Researcher: What kind of surface does the binder cover on this target, the DUF3221 domain-containing protein from Paenibacillus?

Modeller: It is mostly beta strands, where hydrophobic side chains mix with serines, threonines and some charged residues. All structures here are computed, and each change in binding reflects how a prediction model rates the variant's interface, not a measurement.

Researcher: The target sequence is: MIAKKSLMWLPSLMLTMAMTACGSTTTIKTENGTAEVKKDGSEFTVNSKDGETTTFKSQDDNTFQIESNKNDGSGGKTTVKSSTEIPASFPKDIPLPDDAKTTGSIETNADGKESIIVTIHTDKELSELETMYKQYFKDNNVSNSMQMVQSGAILFSGELEGHMISISGSPSGDAAEGMDLSISWTENEAK

The starting design, a 65-residue minibinder, is: NYRFYFYFPFRKKGKRYSAFAIANPDRAIIFIIEGKKIKYYEGKSFDNPRSFFLFFRSFLRRFLQ

This is the structural model for those sequences.
């Protein structure tokens, strides 16, 4: 619940990257530091006041990379890579609809902890997807599970084999039919 | 030390977008990507993945309006 603090994101959220002429970078002040923006929009680096540097790189219309490094000797490093294929390390026993078409993937490494997100499109209906993932969760004794089915959307989440597994789905947008699914497989870490 | 990641490709008025959200203990970041154009949003982090997911859905609904 966001009480009278509903504005806590507004003052620090508003950074829109400005596109400029090709060939050099433009520096923009942010609330937490500076951002350097490449003129063709292909690269974006944020240098925060606490010494963290985050670089975003666009490779084509549908892929990108993010790298974040802390400069304070803590060794914090996060990498994010998008792709059009399912990574080989994604568990093969997580079921996909038999008509699944992969629409993208994200592979992250944060200080040695791996996370994989795969997105797919399917023409299967929500009820069939619900039945399939309920059965999978039951068959594998997924612990600390949560299931939500509301207004055409689904969310299944829980813990399995030292990972958090999550399946979220919603109707495809625009004129597309079927459902779009996002499936995540994230190594657990203590809080 | 925790990490929450959500990725949501979507369409608005025929254009393709991607929303990618990441959080660590200190802050949360949302990227909205259209081709090579990027919008970057930063704010305070969340205690757990459920709270972040609900915020992310609400954020996207407002962006898509």
């Amino acid at each position: 619940m966001i009480a009278k603090k509903s504005l806590m994101w507004l003052p620090s959220l508003m950074l829109t990257m400005a596109m400029t002429a090709c060939g050099s970078t433009t520096t923009i002040k942010t609330e937490n530091g500076t951002a350097e923006v490449k003129k063709d929009g292909s690269e974006f680096t944020v240098n925060s006041k606490d010494g963290e540097t985050t670089t975003f790189k666009s490779q084509d219309d549908n892929t990108f990379q993010i790298e974040s490094n802390k400069n304070d000797g803590s060794g914090g490093k996060t990498t994010v890579k998008s792709s059009t294929e399912i990574p080989a390390s994604f568990p093969k026993d997580i079921p996909l609809p038999d008509d699944a078409k992969t629409t993208g993937s994200i592979e992250t490494n944060a200080d040695g902890k791996e996370s994989i997100i795969v997105t797919i499109h399917t023409d299967k209906e929500l009820s069939e997807l619900e039945t399939m993932y309920k059965q999978y969760f039951k068959d594998n004794n997924v612990s600390n599970s949560m299931q939500m089915v509301q207004s055409g959307a689904i969310l299944f989440s829980g813990e399995l084999e030292g990972h958090m597994i999550s399946i979220s789905g919603s109707p495809s947008g625009d004129a597309a039919e079927g459902m779009d699914l996002s499936i995540s497989w994230t190594e657990n870490e203590a809080k | 030390n925790y990490r929450f990641y959500f990725y949501f490709p979507f369409r608005k008025k025929g254009k393709r977008y991607s929303a990618f959200a990441i959080a660590n203990p200190d802050r949360a970041i949302i990227f909205i990507i259209e081709g090579k154009k990027i919008k970057y949003y930063e704010g305070k982090s969340f205690d757990n993945p459920r709270s972040f997911f609900l915020f992310f859905r609400s954020f996207l609904r407002r962006f898509l309006q």

What does the binder mutation R11N do, in its first strand?

Modeller: The model cannot place the starting design reliably, so R11 has no known partner. The variant ranks about the same. It has no settled position either, and the start remains the running best.

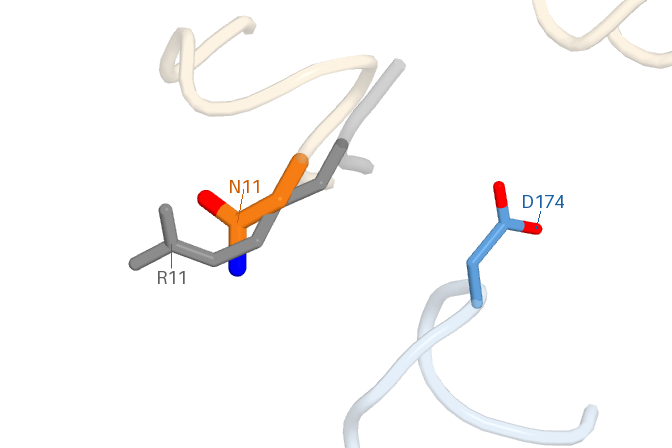
R11N near target D174, with the old side chain gray, the new one orange and target residues blue. Dashes in these pictures mark polar contacts in a single prediction; the discussion ignores those that don't recur across predictions.

Researcher: What about R27K with I29K, in the third strand?

Modeller: Again, there are no dependable old contacts. This variant ranks better and becomes the running best. K27 forms salt bridges with target D50 and E52, while K29 pairs with E52 and hydrogen-bonds to T54. Position 27 is already positive in the start, so the added charge at 29 may help anchor the binder on this acidic patch, though neither mutation is tested alone.

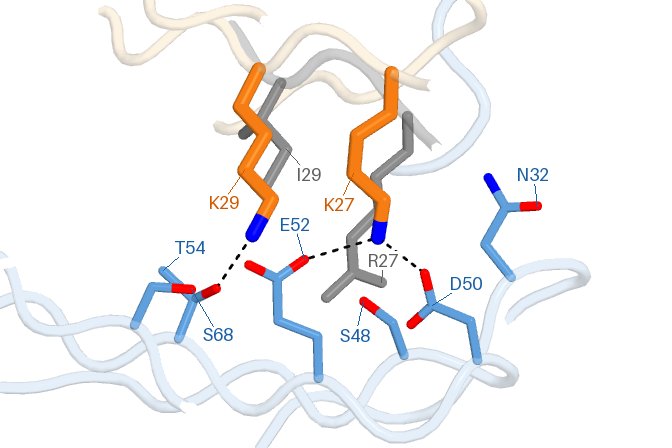
R27K and I29K with target D50, E52 and T54.

Researcher: And Y7V with K44I?

Modeller: In the first strand, Y7 rests on target F64, I106, I117 and T119, with a backbone hydrogen bond to S182. K44, in the fourth, has a backbone bond to target W9. Predicted binding hardly moves, so neither is kept. V7 loses only F64 among those partners, and I44 keeps its bond while adding packing on W9. Backbone bonds can survive a side-chain swap, which may explain the tolerance.

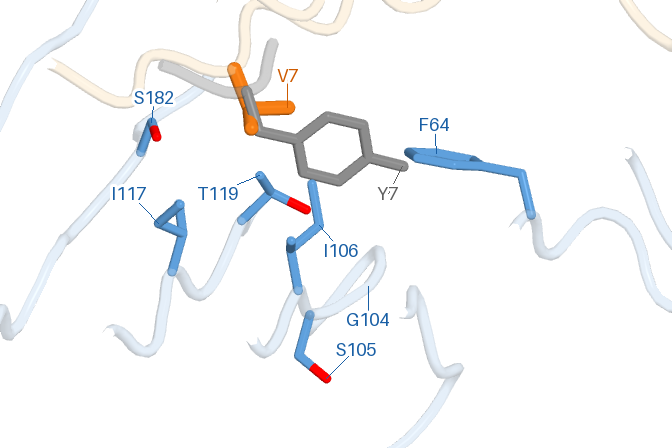
Y7V with target F64, I106, I117, T119 and S182.

Researcher: How does I38M fare?

Modeller: I38, in the fourth strand, lies against target M17, F44 and F56. The ranking is essentially unchanged, and isoleucine stays. Methionine gives up M17 but still covers both phenylalanines, probably the main job here.

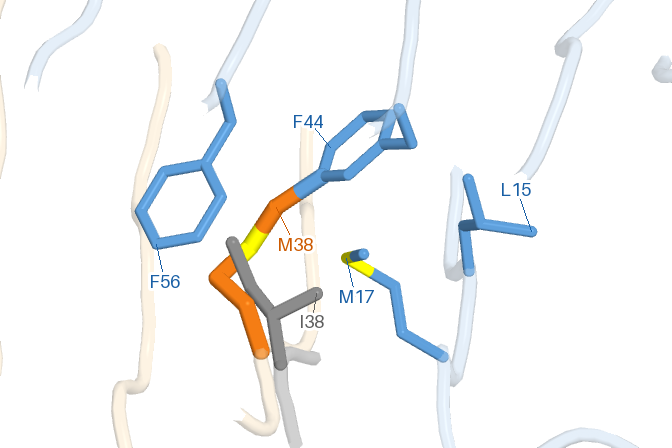
I38M with target M17, F44 and F56.

Researcher: Suppose Y5R, R50Y and R57M come together.

Modeller: Y5, in the first strand, covers target T108, S115, I117 and T186. From the binder's helix, R50 touches M146 and M148, while R57 touches A153 and hydrogen-bonds to the backbone of Q150 and S151. The variant ranks level with the running best and is set aside. R5 retains T108 and S115, adding a hydrogen bond to T108. Y50 keeps both methionines, and M57 keeps only A153. New contacts from binder residues 8, 9 and 11 may offset the losses.

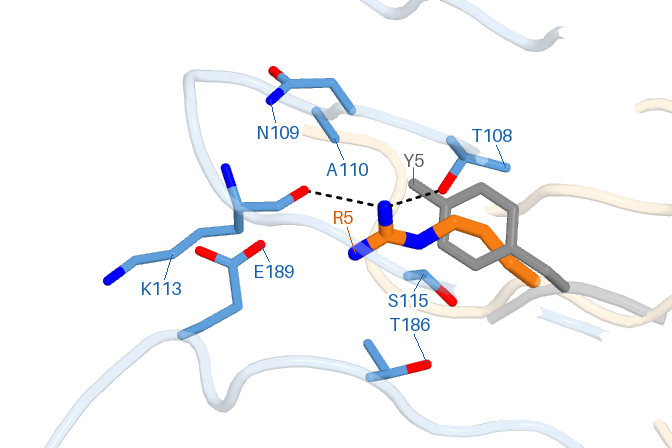
Y5R with target T108, S115 and T186.

Researcher: What happens with F4M, K27W and F55M?

Modeller: F4, in the first strand, sits on target M164, K27 bridges to D50 and E52, and the helix residue F55 meets W9. The variant is predicted to bind more weakly, so it is dropped. M4 only grazes the target, W27 finds no lasting partner, and M55 touches L7 and W9. Losing the salt bridges is a plausible cause, but the other mutations could contribute.

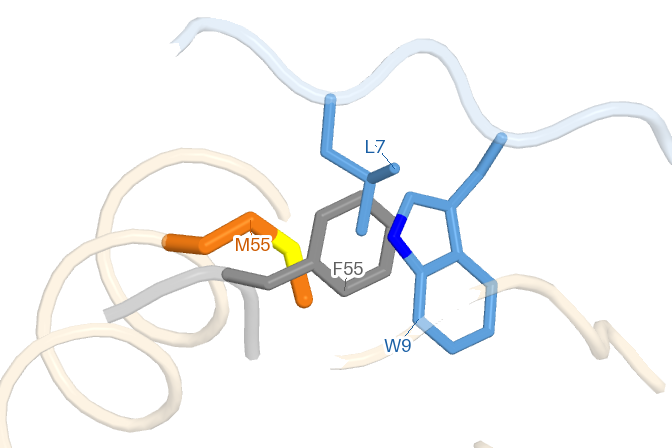
F55M with target L7 and W9.

Researcher: Take K29F, G35A and S45A.

Modeller: K29 engages target E52 and T54, while the loop residues G35 and S45 just brush S58 and W9, respectively. By the model, this variant is less likely to bind, and it is not kept. It has no reliable placement. Phenylalanine can make neither of the lysine's polar bonds, which may be why, although replacing a loop glycine could also strain the binder.

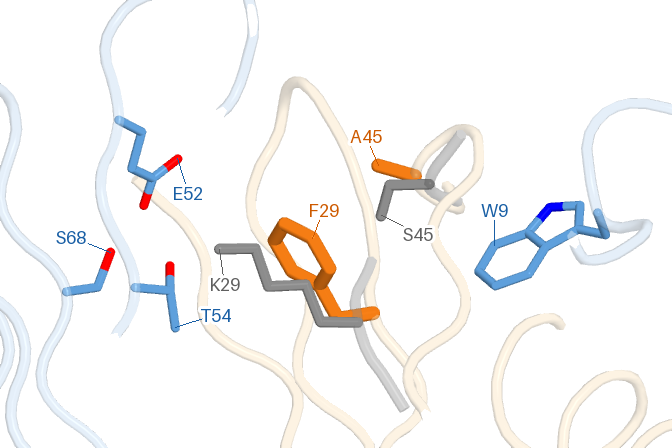
K29F and S45A with target W9, E52 and T54.

Researcher: And E42R, L54A and F55Q?

Modeller: E42, in the fourth strand, makes backbone hydrogen bonds with target S12. In the helix, L54 leans on M148 and F55 on W9. The variant ranks far worse and is discarded. The model can no longer position it with confidence. Removing two hydrophobic helix side chains could loosen the interface or the binder's own core, but the charge reversal at 42 is also a suspect.

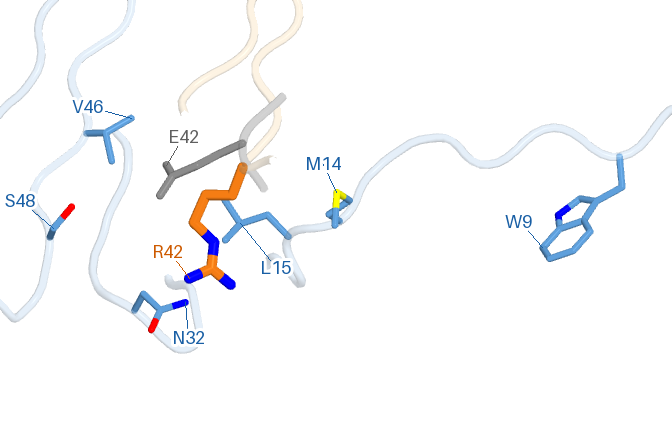
E42R with target W9, N32, V46 and S48.

Researcher: What about F4L with L54Q?

Modeller: The old residues contact target M164 and M148, respectively. There is no clear difference in predicted binding, so the running best stands. The binder shifts, bringing L4 onto I106 and I117, while Q54 has no consistent contact and binder Y5 loses its packing. Leucine at 54 therefore seems dispensable, at least when the binder can resettle.

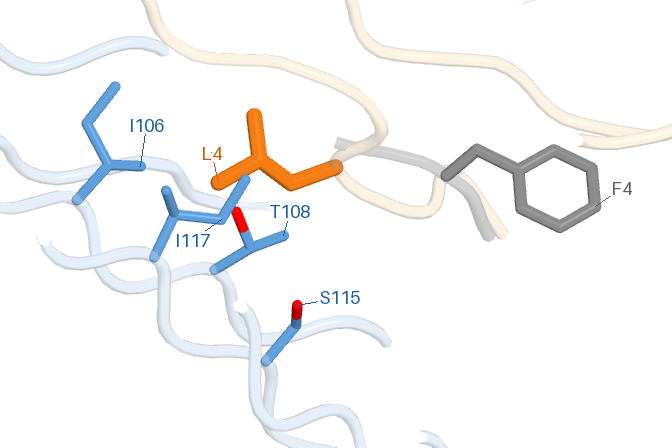
F4L with target I106 and I117, the old binder overlaid on the new pose.

Researcher: How about F20R, K36H and K44R?

Modeller: F20, in the second strand, nestles among target F64, I66, V80 and I106. The loop residue K36 forms a salt bridge with D60, and K44 has its backbone bond to W9. Predicted binding is much weaker, and the variant is dropped. No trustworthy pose remains. Pushing a charge into that hydrophobic cluster is the likeliest cause, though histidine at 36 would probably also forfeit the salt bridge.

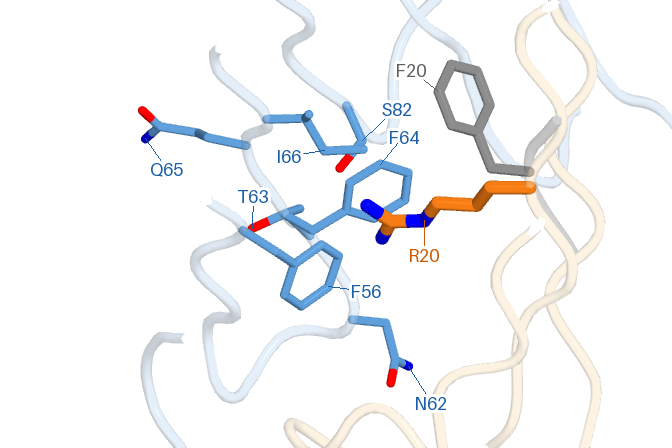
F20R with target F56, F64 and I66, the variant overlaid on the earlier design's pose.

Researcher: What does R50Q do alone?

Modeller: R50 reaches from the helix onto target M146 and M148. The variant is predicted to bind more tightly and takes over as the running best, keeping K27 and K29. Q50 touches both methionines plus L155, and binder Y41 picks up target W9. A smaller, uncharged side chain may fit this hydrophobic patch more comfortably. Tyrosine is uncharged too and brings no gain, but it is bulkier and comes with two other mutations.

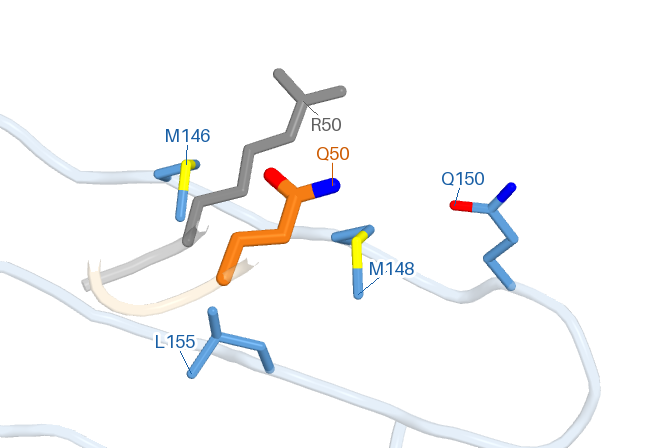
R50Q with target M146, M148 and L155.

Researcher: And Y7F?

Modeller: Y7 lies across target F64, I106, I117 and T119. This one ranks worse, so tyrosine stays. F7 loses I117, keeps the other three and makes a backbone bond to S182. The contacts do not explain the drop well. Nor does the missing hydroxyl by itself, since valine also lacks one and is tolerated alongside K44I.

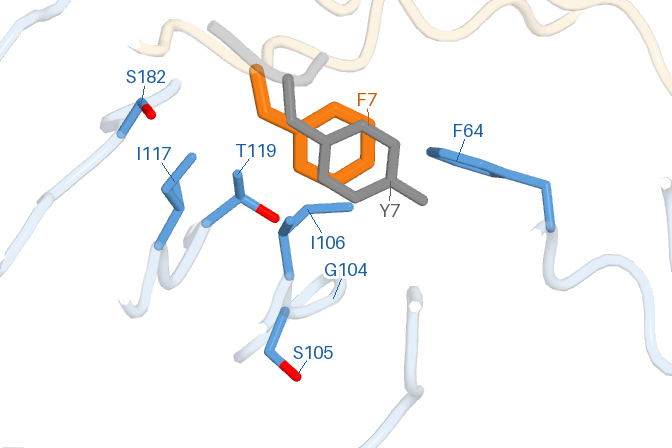
Y7F with target F64, I106, I117 and T119.

Researcher: Consider S18R, N24D and P49E.

Modeller: S18 and N24, in the second strand, have no stable target partners, and P49, in the helix, only skims L155. The variant ranks far better, and all three join the running best. R18 touches target N62 and hydrogen-bonds to the backbone of D61 and N62. D24 forms a salt bridge with K70. E49 lays its stem against L155 and M164 and hydrogen-bonds to S157 and S166. Three nearly idle positions gain complementary partners, which probably explains the jump, but their shares cannot be separated.

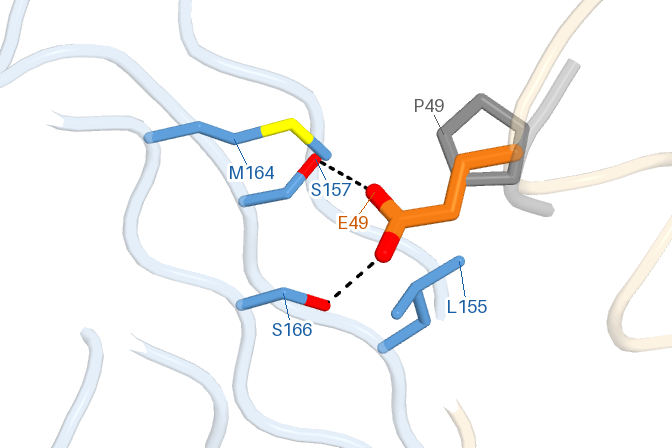
P49E with target L155, S157, M164 and S166.

Researcher: What about Y2R with A21S?

Modeller: Y2, in a loop at the chain's start, hydrogen-bonds to target E52 and touches T78. A21, in the second strand, has no regular contact. The ranking holds steady, and neither is adopted. R2 swaps those partners for a salt bridge with E159, while S21 stays unengaged. It looks like an even trade.

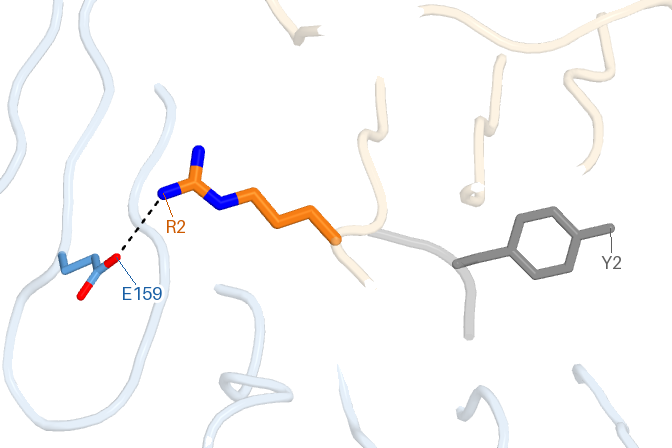
Y2R with target E159, the old binder overlaid on the new pose.

Researcher: And F31L, I33R and I38L?

Modeller: In the third strand, F31 covers target T54, F56 and I66, and I33 covers F56 and F64. I38 meets F44 and F56. By the model, the variant is far less likely to bind, so it is discarded. L31 touches F44 and F56, R33 trades its packing for a hydrogen bond to S58, and L38 keeps only F44. The thinner hydrophobic cover around F56 probably costs more than one hydrogen bond repays, though no single mutation can be blamed.

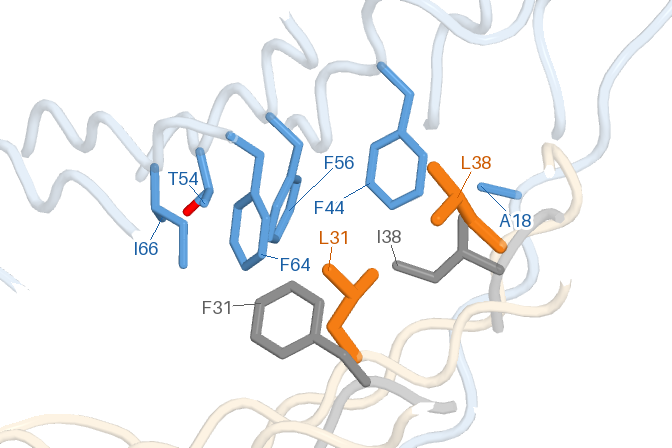
I38L and F31L with target F44, T54, F56 and I66.

Researcher: How does Y5Q fare?

Modeller: Y5 hydrogen-bonds to target T108 and rests on T108, S115 and I117. The variant is predicted to bind about as tightly, and tyrosine is retained. Q5 hydrogen-bonds to T108 and S115 and still touches I117. As with arginine earlier, this partly polar spot seems not to need a ring.

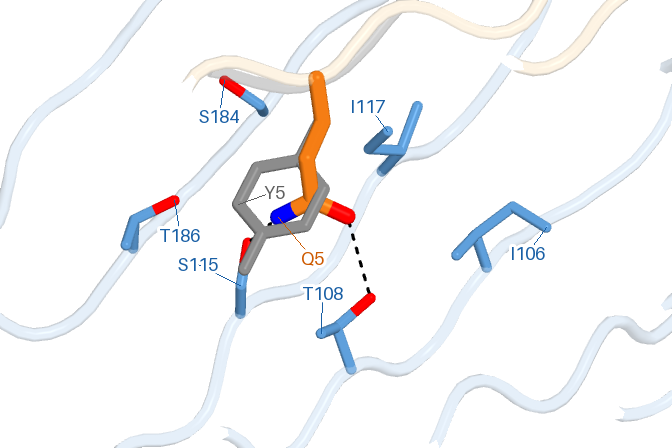
Y5Q with target T108, S115 and I117.

Researcher: Which design comes out best overall?

Modeller: The one carrying S18R, N24D, R27K, I29K, P49E and R50Q. It ranks far better than the start and has a confidently predicted interface.

Its sequence is: NYRFYFYFPFRKKGKRYRAFAIADPDKAKIFIIEGKKIKYYEGKSFDNEQSFFLFFRSFLRRFLQ

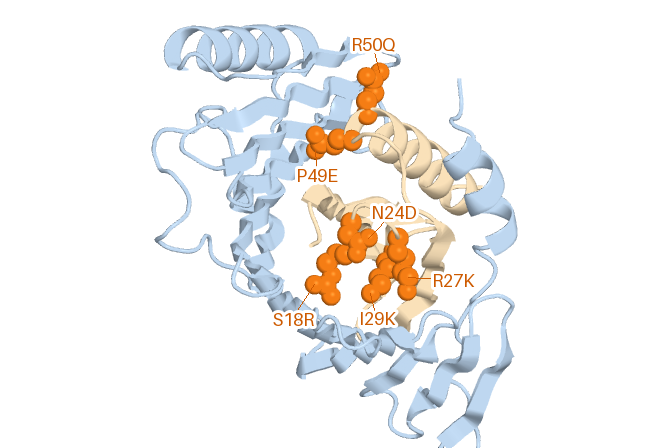
The whole final complex, with the target pale blue, the binder pale orange and side chains that differ from the start as orange spheres.

Researcher: So what does this target want from a binder?

Modeller: The predictions favor a hydrophobic center with matched polar contacts around it. Binder F20, F31, I33 and I38 cover target F44, F56, F64, I66, V80 and I106, with Y7 alongside. Around them, the favored design has lysines at 27 and 29 for target D50 and E52, aspartate at 24 for K70, and arginine at 18 for the backbone of D61 and N62. In the helix, glutamate at 49 reaches target S157 and S166, and glutamine at 50 suits M146 and M148. Binder positions 2 and 5 look more forgiving.

The predictions argue against arginine at 20 or 33, aromatics replacing the two lysines, phenylalanine at 7, and combining a charge reversal at 42 with stripping the hydrophobic side chains at 54 and 55. Only R50Q and Y7F change the ranking as single mutations, so the other preferences are inferences from grouped changes.